# A nanobody against a bacterial regulatory protein

The target is a bacterial regulatory protein.

Target sequence: MMISIGYRNYLLAERIVAIVSPETRPTRNLIAGAKERGMLVDATMGKKTKSVIVTNSNHVVLSANSADTIVHRIEMSGEKIRVDEEN

Starting nanobody, numbered sequentially along the chain: QVQLVETGGGLVQAGGSLRLSCAASGNISSIKAMGWFRQAPGKQRELVAAIVVDILLNYADSVKGRFTISRDNTKGSVYLQMNSLKPEDTAVYYCAASRSPLRIGEYDYWGRGTQVTVSS

All structures and outcomes here are computed, and none comes from an assay.

## 1. Tyr59Trp

Tyr59Trp, in the binder's CDR2, is predicted to strongly disfavor binding relative to the template, the best design so far. Tyr59 lies against the target's Met2 and Tyr10 and makes a backbone hydrogen bond with its Arg8. The mutant cannot be placed reliably on the target, perhaps because the indole is too large for this site.

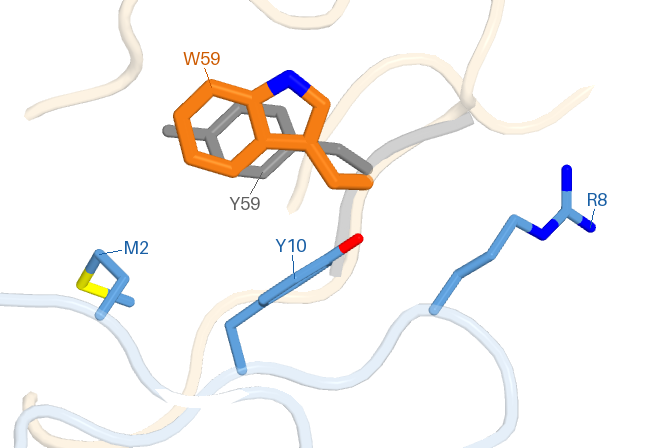
Tyr59Trp, with the old side chain in gray, the new one in orange and the target's Met2, Arg8 and Tyr10 in blue. These views use one predicted model apiece and draw its polar contacts as dashes; the text counts only contacts that most of the models share.

## 2. Tyr59Asp

The Tyr59Asp mutant should bind far less tightly than the template. Its position on the target is also uncertain. A short carboxylate probably cannot replace an aromatic ring against the target's Met2 and Tyr10, so the site appears to select for both size and character.

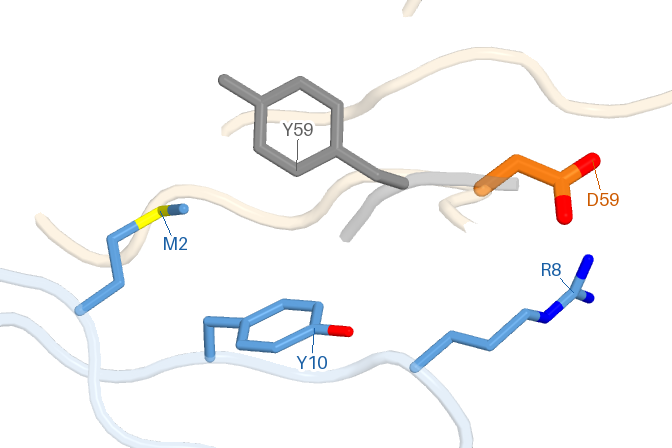
Tyr59Asp, laid onto the template's pose, with the target's Met2, Arg8 and Tyr10.

## 3. Leu56Phe

Carrying Leu56Phe in CDR2, the binder is predicted to bind much worse. Leu56 nestles among the target's Ile5, Asn9 and Leu11, whereas the mutant yields no dependable complex. Phenylalanine is still hydrophobic, which points to bulk or shape as the difficulty.

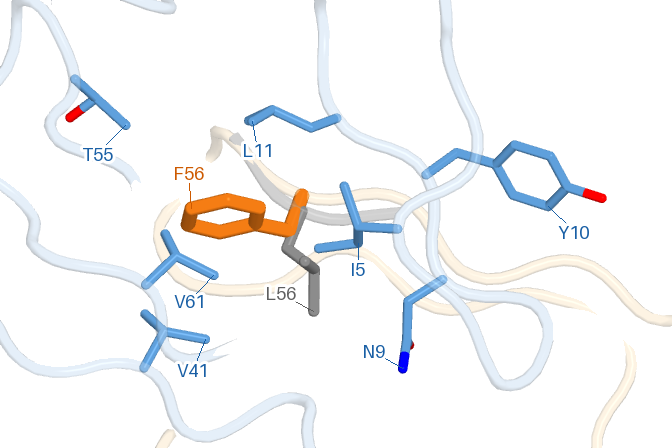
Leu56Phe among the target's Ile5, Asn9, Leu11 and Val41.

## 4. Asp54Ser and Asn58Tyr

With Asp54Ser and Asn58Tyr, both in CDR2, the binder is expected to bind far more avidly. Serine, like the aspartate before it, only grazes the target's Leu12 and Arg15. Tyr58 keeps the asparagine's contact with the target's Arg8 but gives up its hydrogen bonds to the Arg8 backbone and Asn9. Elsewhere, the binder's Leu102 gains a backbone hydrogen bond with the target's Asp42, and its Leu56 leaves the target's Ile5.

An aromatic face can suit an arginine side chain, but neither change is tested alone, so the credit cannot be divided. Both enter the template.

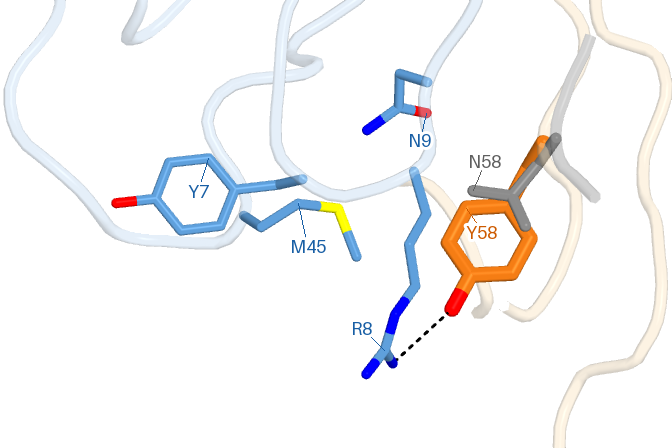
Asn58Tyr beside the target's Arg8, Asn9 and Met45.

## 5. Pro101Val

For Pro101Val, in CDR3, the computed verdict is a greatly impaired binder. Pro101 skims the target's Gly38, Leu40, Val41 and Asp42. Valine makes firmer contact with Val41, but the backbone hydrogen bond from the binder's Leu102 to the target's Asp42 disappears. Proline's value may lie in holding the loop in shape.

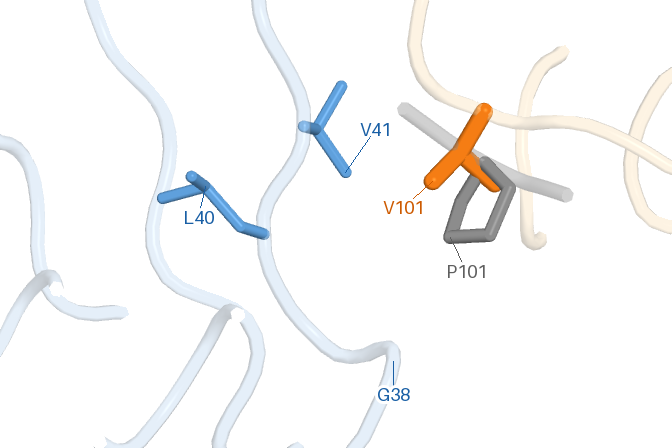
Pro101Val near the target's Gly38, Leu40 and Val41.

## 6. Ile55Gln

Ile55Gln, in CDR2, is predicted to be highly unfavorable for binding. Ile55 rests against the target's Leu11, Arg15, Thr55 and His59, while the mutant has no trustworthy placement. Enclosing a polar amide here probably costs hydration without adequate compensation.

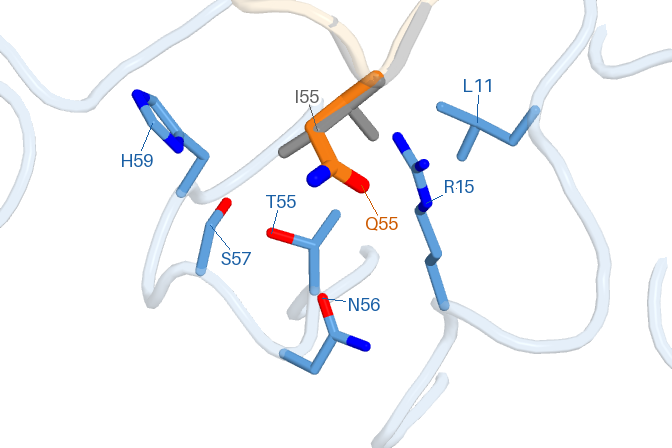
Ile55Gln among the target's Leu11, Arg15, Thr55 and His59.

## 7. Ser54Tyr and Leu56Tyr

Together, Ser54Tyr and Leu56Tyr in CDR2 strongly disfavor binding in the model. In the template, Ser54 brushes the target's Leu12 and Arg15, and Leu56 meets its Asn9 and Leu11. The mutant's binding mode is unresolved. The earlier phenylalanine result makes a ring at 56 suspect, though Tyr54 may contribute.

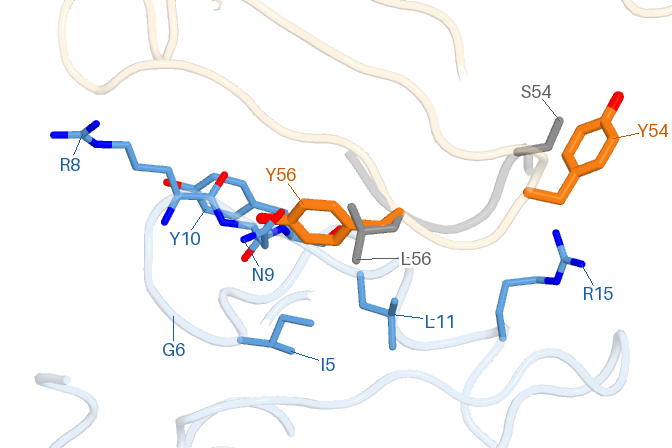
Ser54Tyr and Leu56Tyr, laid onto the template's pose, with the target's Ile5, Asn9, Leu11 and Arg15.

## 8. Tyr58His and Pro101Trp

The mutant with Tyr58His in CDR2 and Pro101Trp in CDR3 should bind far less tightly than the template. His58 stays against the target's Arg8 and restores the hydrogen bonds that asparagine made. Trp101 presses on the target's Leu40 and Val41, and the binder's Leu56 also reaches Val41.

However, the binder's Val52, Ile55 and Leu102 lose contact with the target's Val41, Thr55 and Leu40, respectively. The new contacts seem to come at the expense of the wider fit, though neither change can be singled out.

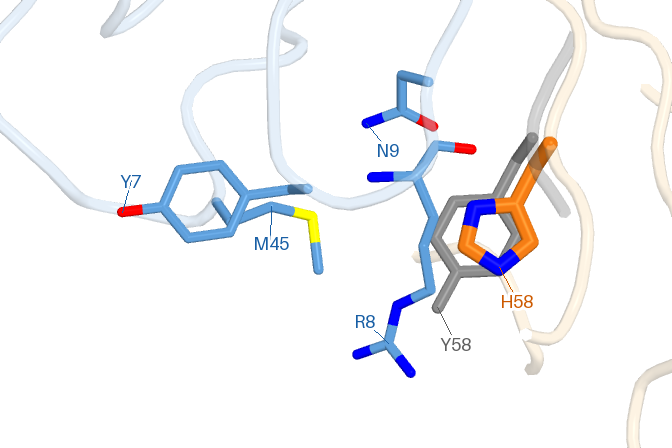
Tyr58His beside the target's Arg8, Asn9 and Met45.

## 9. Leu102Glu

Carrying Leu102Glu in CDR3, the binder is predicted to bind better. Glutamate retains the leucine's contact with the target's Leu40 and its backbone hydrogen bond with Asp42. It adds a backbone hydrogen bond with Leu40 and a salt bridge with the target's Lys35. Its methylene groups apparently preserve the packing while the carboxylate reaches a positive charge. Glu102 joins the template.

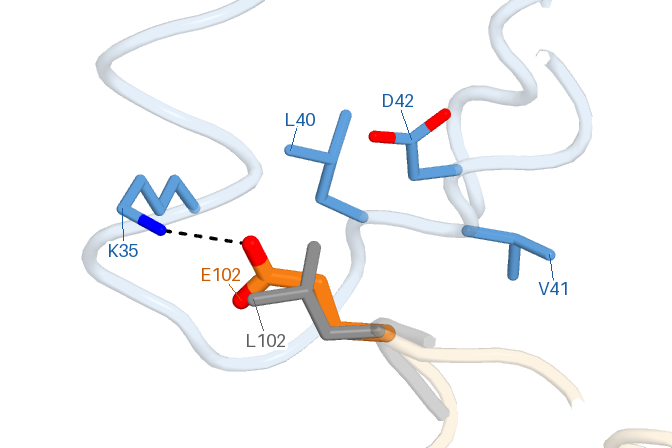
Leu102Glu with the target's Lys35, Leu40, Val41 and Asp42.

## 10. Leu57Arg

With Leu57Arg in CDR2, the binder is expected to bind much as before. Both residues touch the target's Met2 and make a backbone hydrogen bond with its Tyr10, and the binder's Tyr58 gains a hydrogen bond to the target's Arg8. Arginine's aliphatic stem may stand in for leucine. The template keeps Leu57.

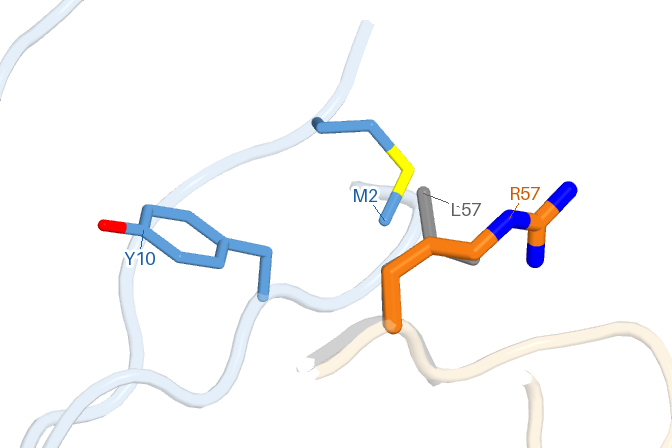
Leu57Arg beside the target's Met2 and Tyr10.

## 11. Ile55Leu

For Ile55Leu, in CDR2, the computed verdict is an equivalent binder. Leucine keeps the contacts with the target's Leu11, Arg15, Thr55 and His59 and adds a backbone hydrogen bond with its Leu12. The binder's Ser54 and Tyr58 gain hydrogen bonds to the target's Arg15 and Arg8, without evident benefit. Given the glutamine result, hydrophobicity seems to matter more here than branching. Ile55 stays.

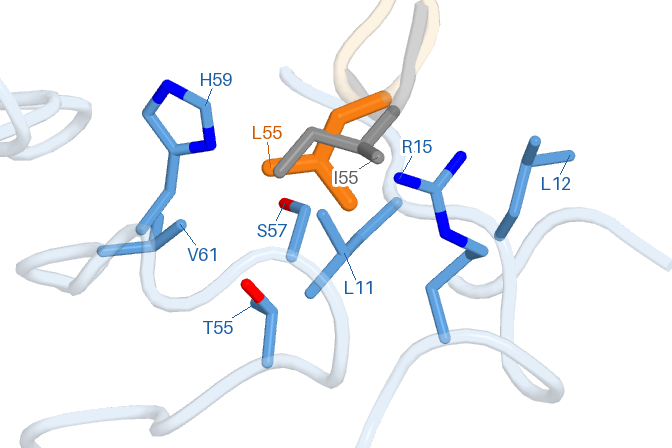
Ile55Leu among the target's Leu11, Leu12, Arg15, Thr55 and His59.

## 12. Leu57Phe

Leu57Phe, in CDR2, is predicted to be favorable for binding. Phenylalanine preserves the contact with the target's Met2 and the backbone hydrogen bond with its Tyr10, and also reaches its Leu12. The broad ring probably covers nonpolar surface that leucine and arginine leave unused. Phe57 is carried forward.

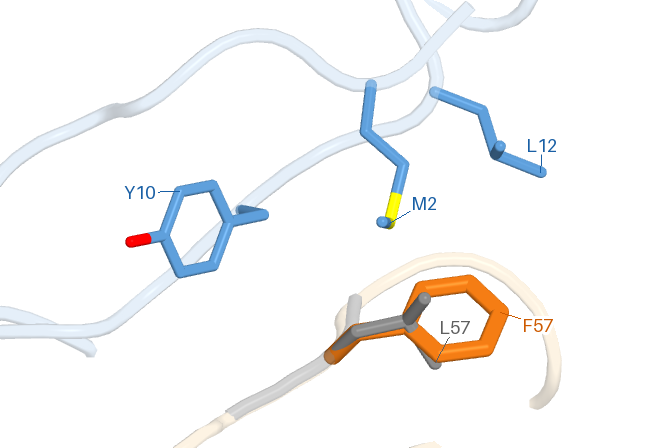
Leu57Phe with the target's Met2, Tyr10 and Leu12.

## 13. Phe57Ile

Phe57Ile is predicted to strongly disfavor binding. Isoleucine holds on to the target's Met2 and Tyr10 but no longer reaches Leu12, consistent with the ring's inferred role. The binder's Leu56 also loses the target's Leu11, and its Ile104 shifts from the target's Met45 to Ala43. Branching next to the backbone may disturb the neighboring fit.

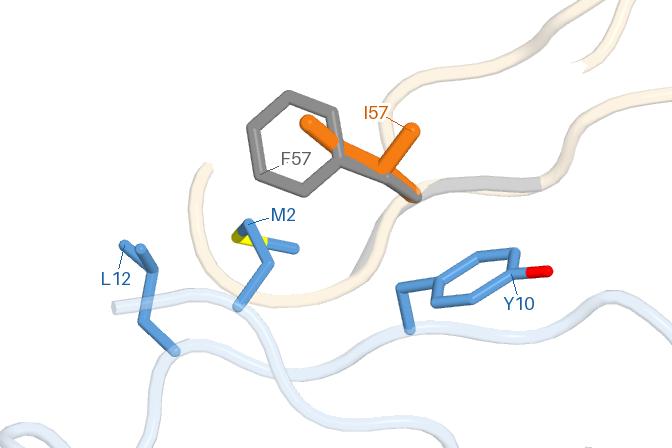
Phe57Ile with the target's Met2, Tyr10 and Leu12.

## 14. Leu56Gly and Pro101Leu

The mutant with Leu56Gly in CDR2 and Pro101Leu in CDR3 should bind far less tightly than the template. No credible complex emerges. Glycine removes the side chain that meets the target's Leu11, and leucine replaces the rigid proline near its Gly38, Leu40 and Val41. Either change could be responsible.

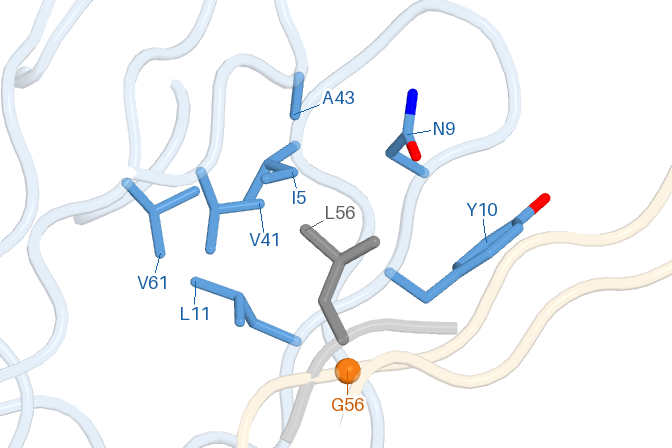
Leu56Gly, laid onto the template's pose, with the target's Ile5, Leu11 and Val41.

## 15. Glu102Asp

Carrying Glu102Asp in CDR3, the binder is predicted to bind much worse. Aspartate loses the salt bridge with the target's Lys35 and the backbone hydrogen bonds with its Leu40 and Asp42, leaving only glancing contact. The binder's Leu56 gains the target's Ile5, Val41 and Ala43, but its Val52 loses Val41 and its Ile55 loses a backbone hydrogen bond with the target's Leu12. The charge is unchanged, so the shorter side chain is the likely cause.

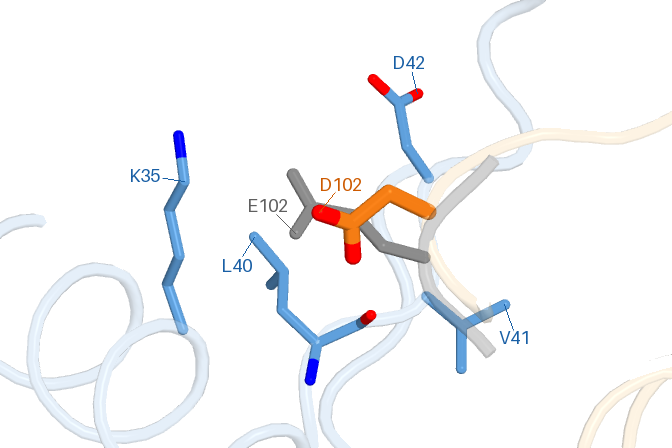
Glu102Asp with the target's Lys35, Leu40, Val41 and Asp42.

## 16. Leu56Lys

With Leu56Lys in CDR2, the binder is expected to bind far less avidly. Leu56 sits against the target's Leu11, whereas the mutant cannot be positioned with any certainty. A charged amine is probably ill suited to this largely nonpolar site.

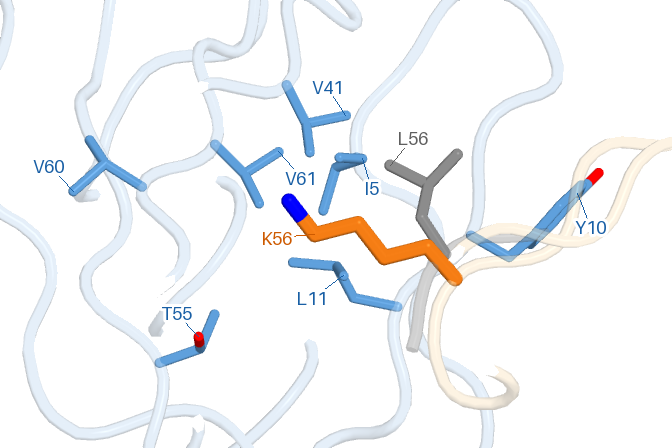
Leu56Lys, laid onto the template's pose, with the target's Ile5, Leu11, Val41 and Val61.

## What the target wants from a binder

The best design carries Asp54Ser, Leu57Phe, Asn58Tyr and Leu102Glu. It has a confidently modelled interface and is predicted to bind far better than the starting nanobody.

Final sequence: QVQLVETGGGLVQAGGSLRLSCAASGNISSIKAMGWFRQAPGKQRELVAAIVVSILFYYADSVKGRFTISRDNTKGSVYLQMNSLKPEDTAVYYCAASRSPERIGEYDYWGRGTQVTVSS

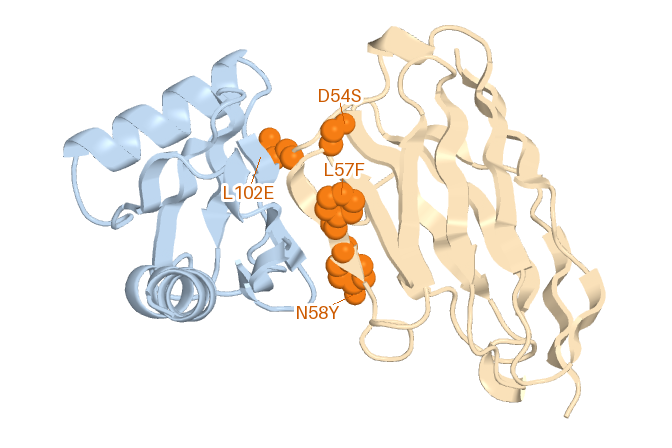
The final complex, with the target in pale blue, the binder in pale orange and the changed side chains as orange spheres.

CDR2 carries most of the interface, with binder residues 55, 57 and 59 making backbone hydrogen bonds to the target's Leu12, Tyr10 and Arg8. The predictions favor isoleucine or leucine at 55, leucine at 56, phenylalanine at 57 and tyrosine at 59. Ser54 and Tyr58 are supported as a pair. In CDR3, they favor proline at 101 and glutamate at 102, long enough to reach the target's Lys35.

On the binder, the predictions argue against a polar amide at 55, a ring or positive charge at 56, isoleucine at 57, tryptophan or aspartate at 59, replacing Pro101, and shortening Glu102. Added contacts do not ensure a predicted gain, particularly when neighboring ones are lost.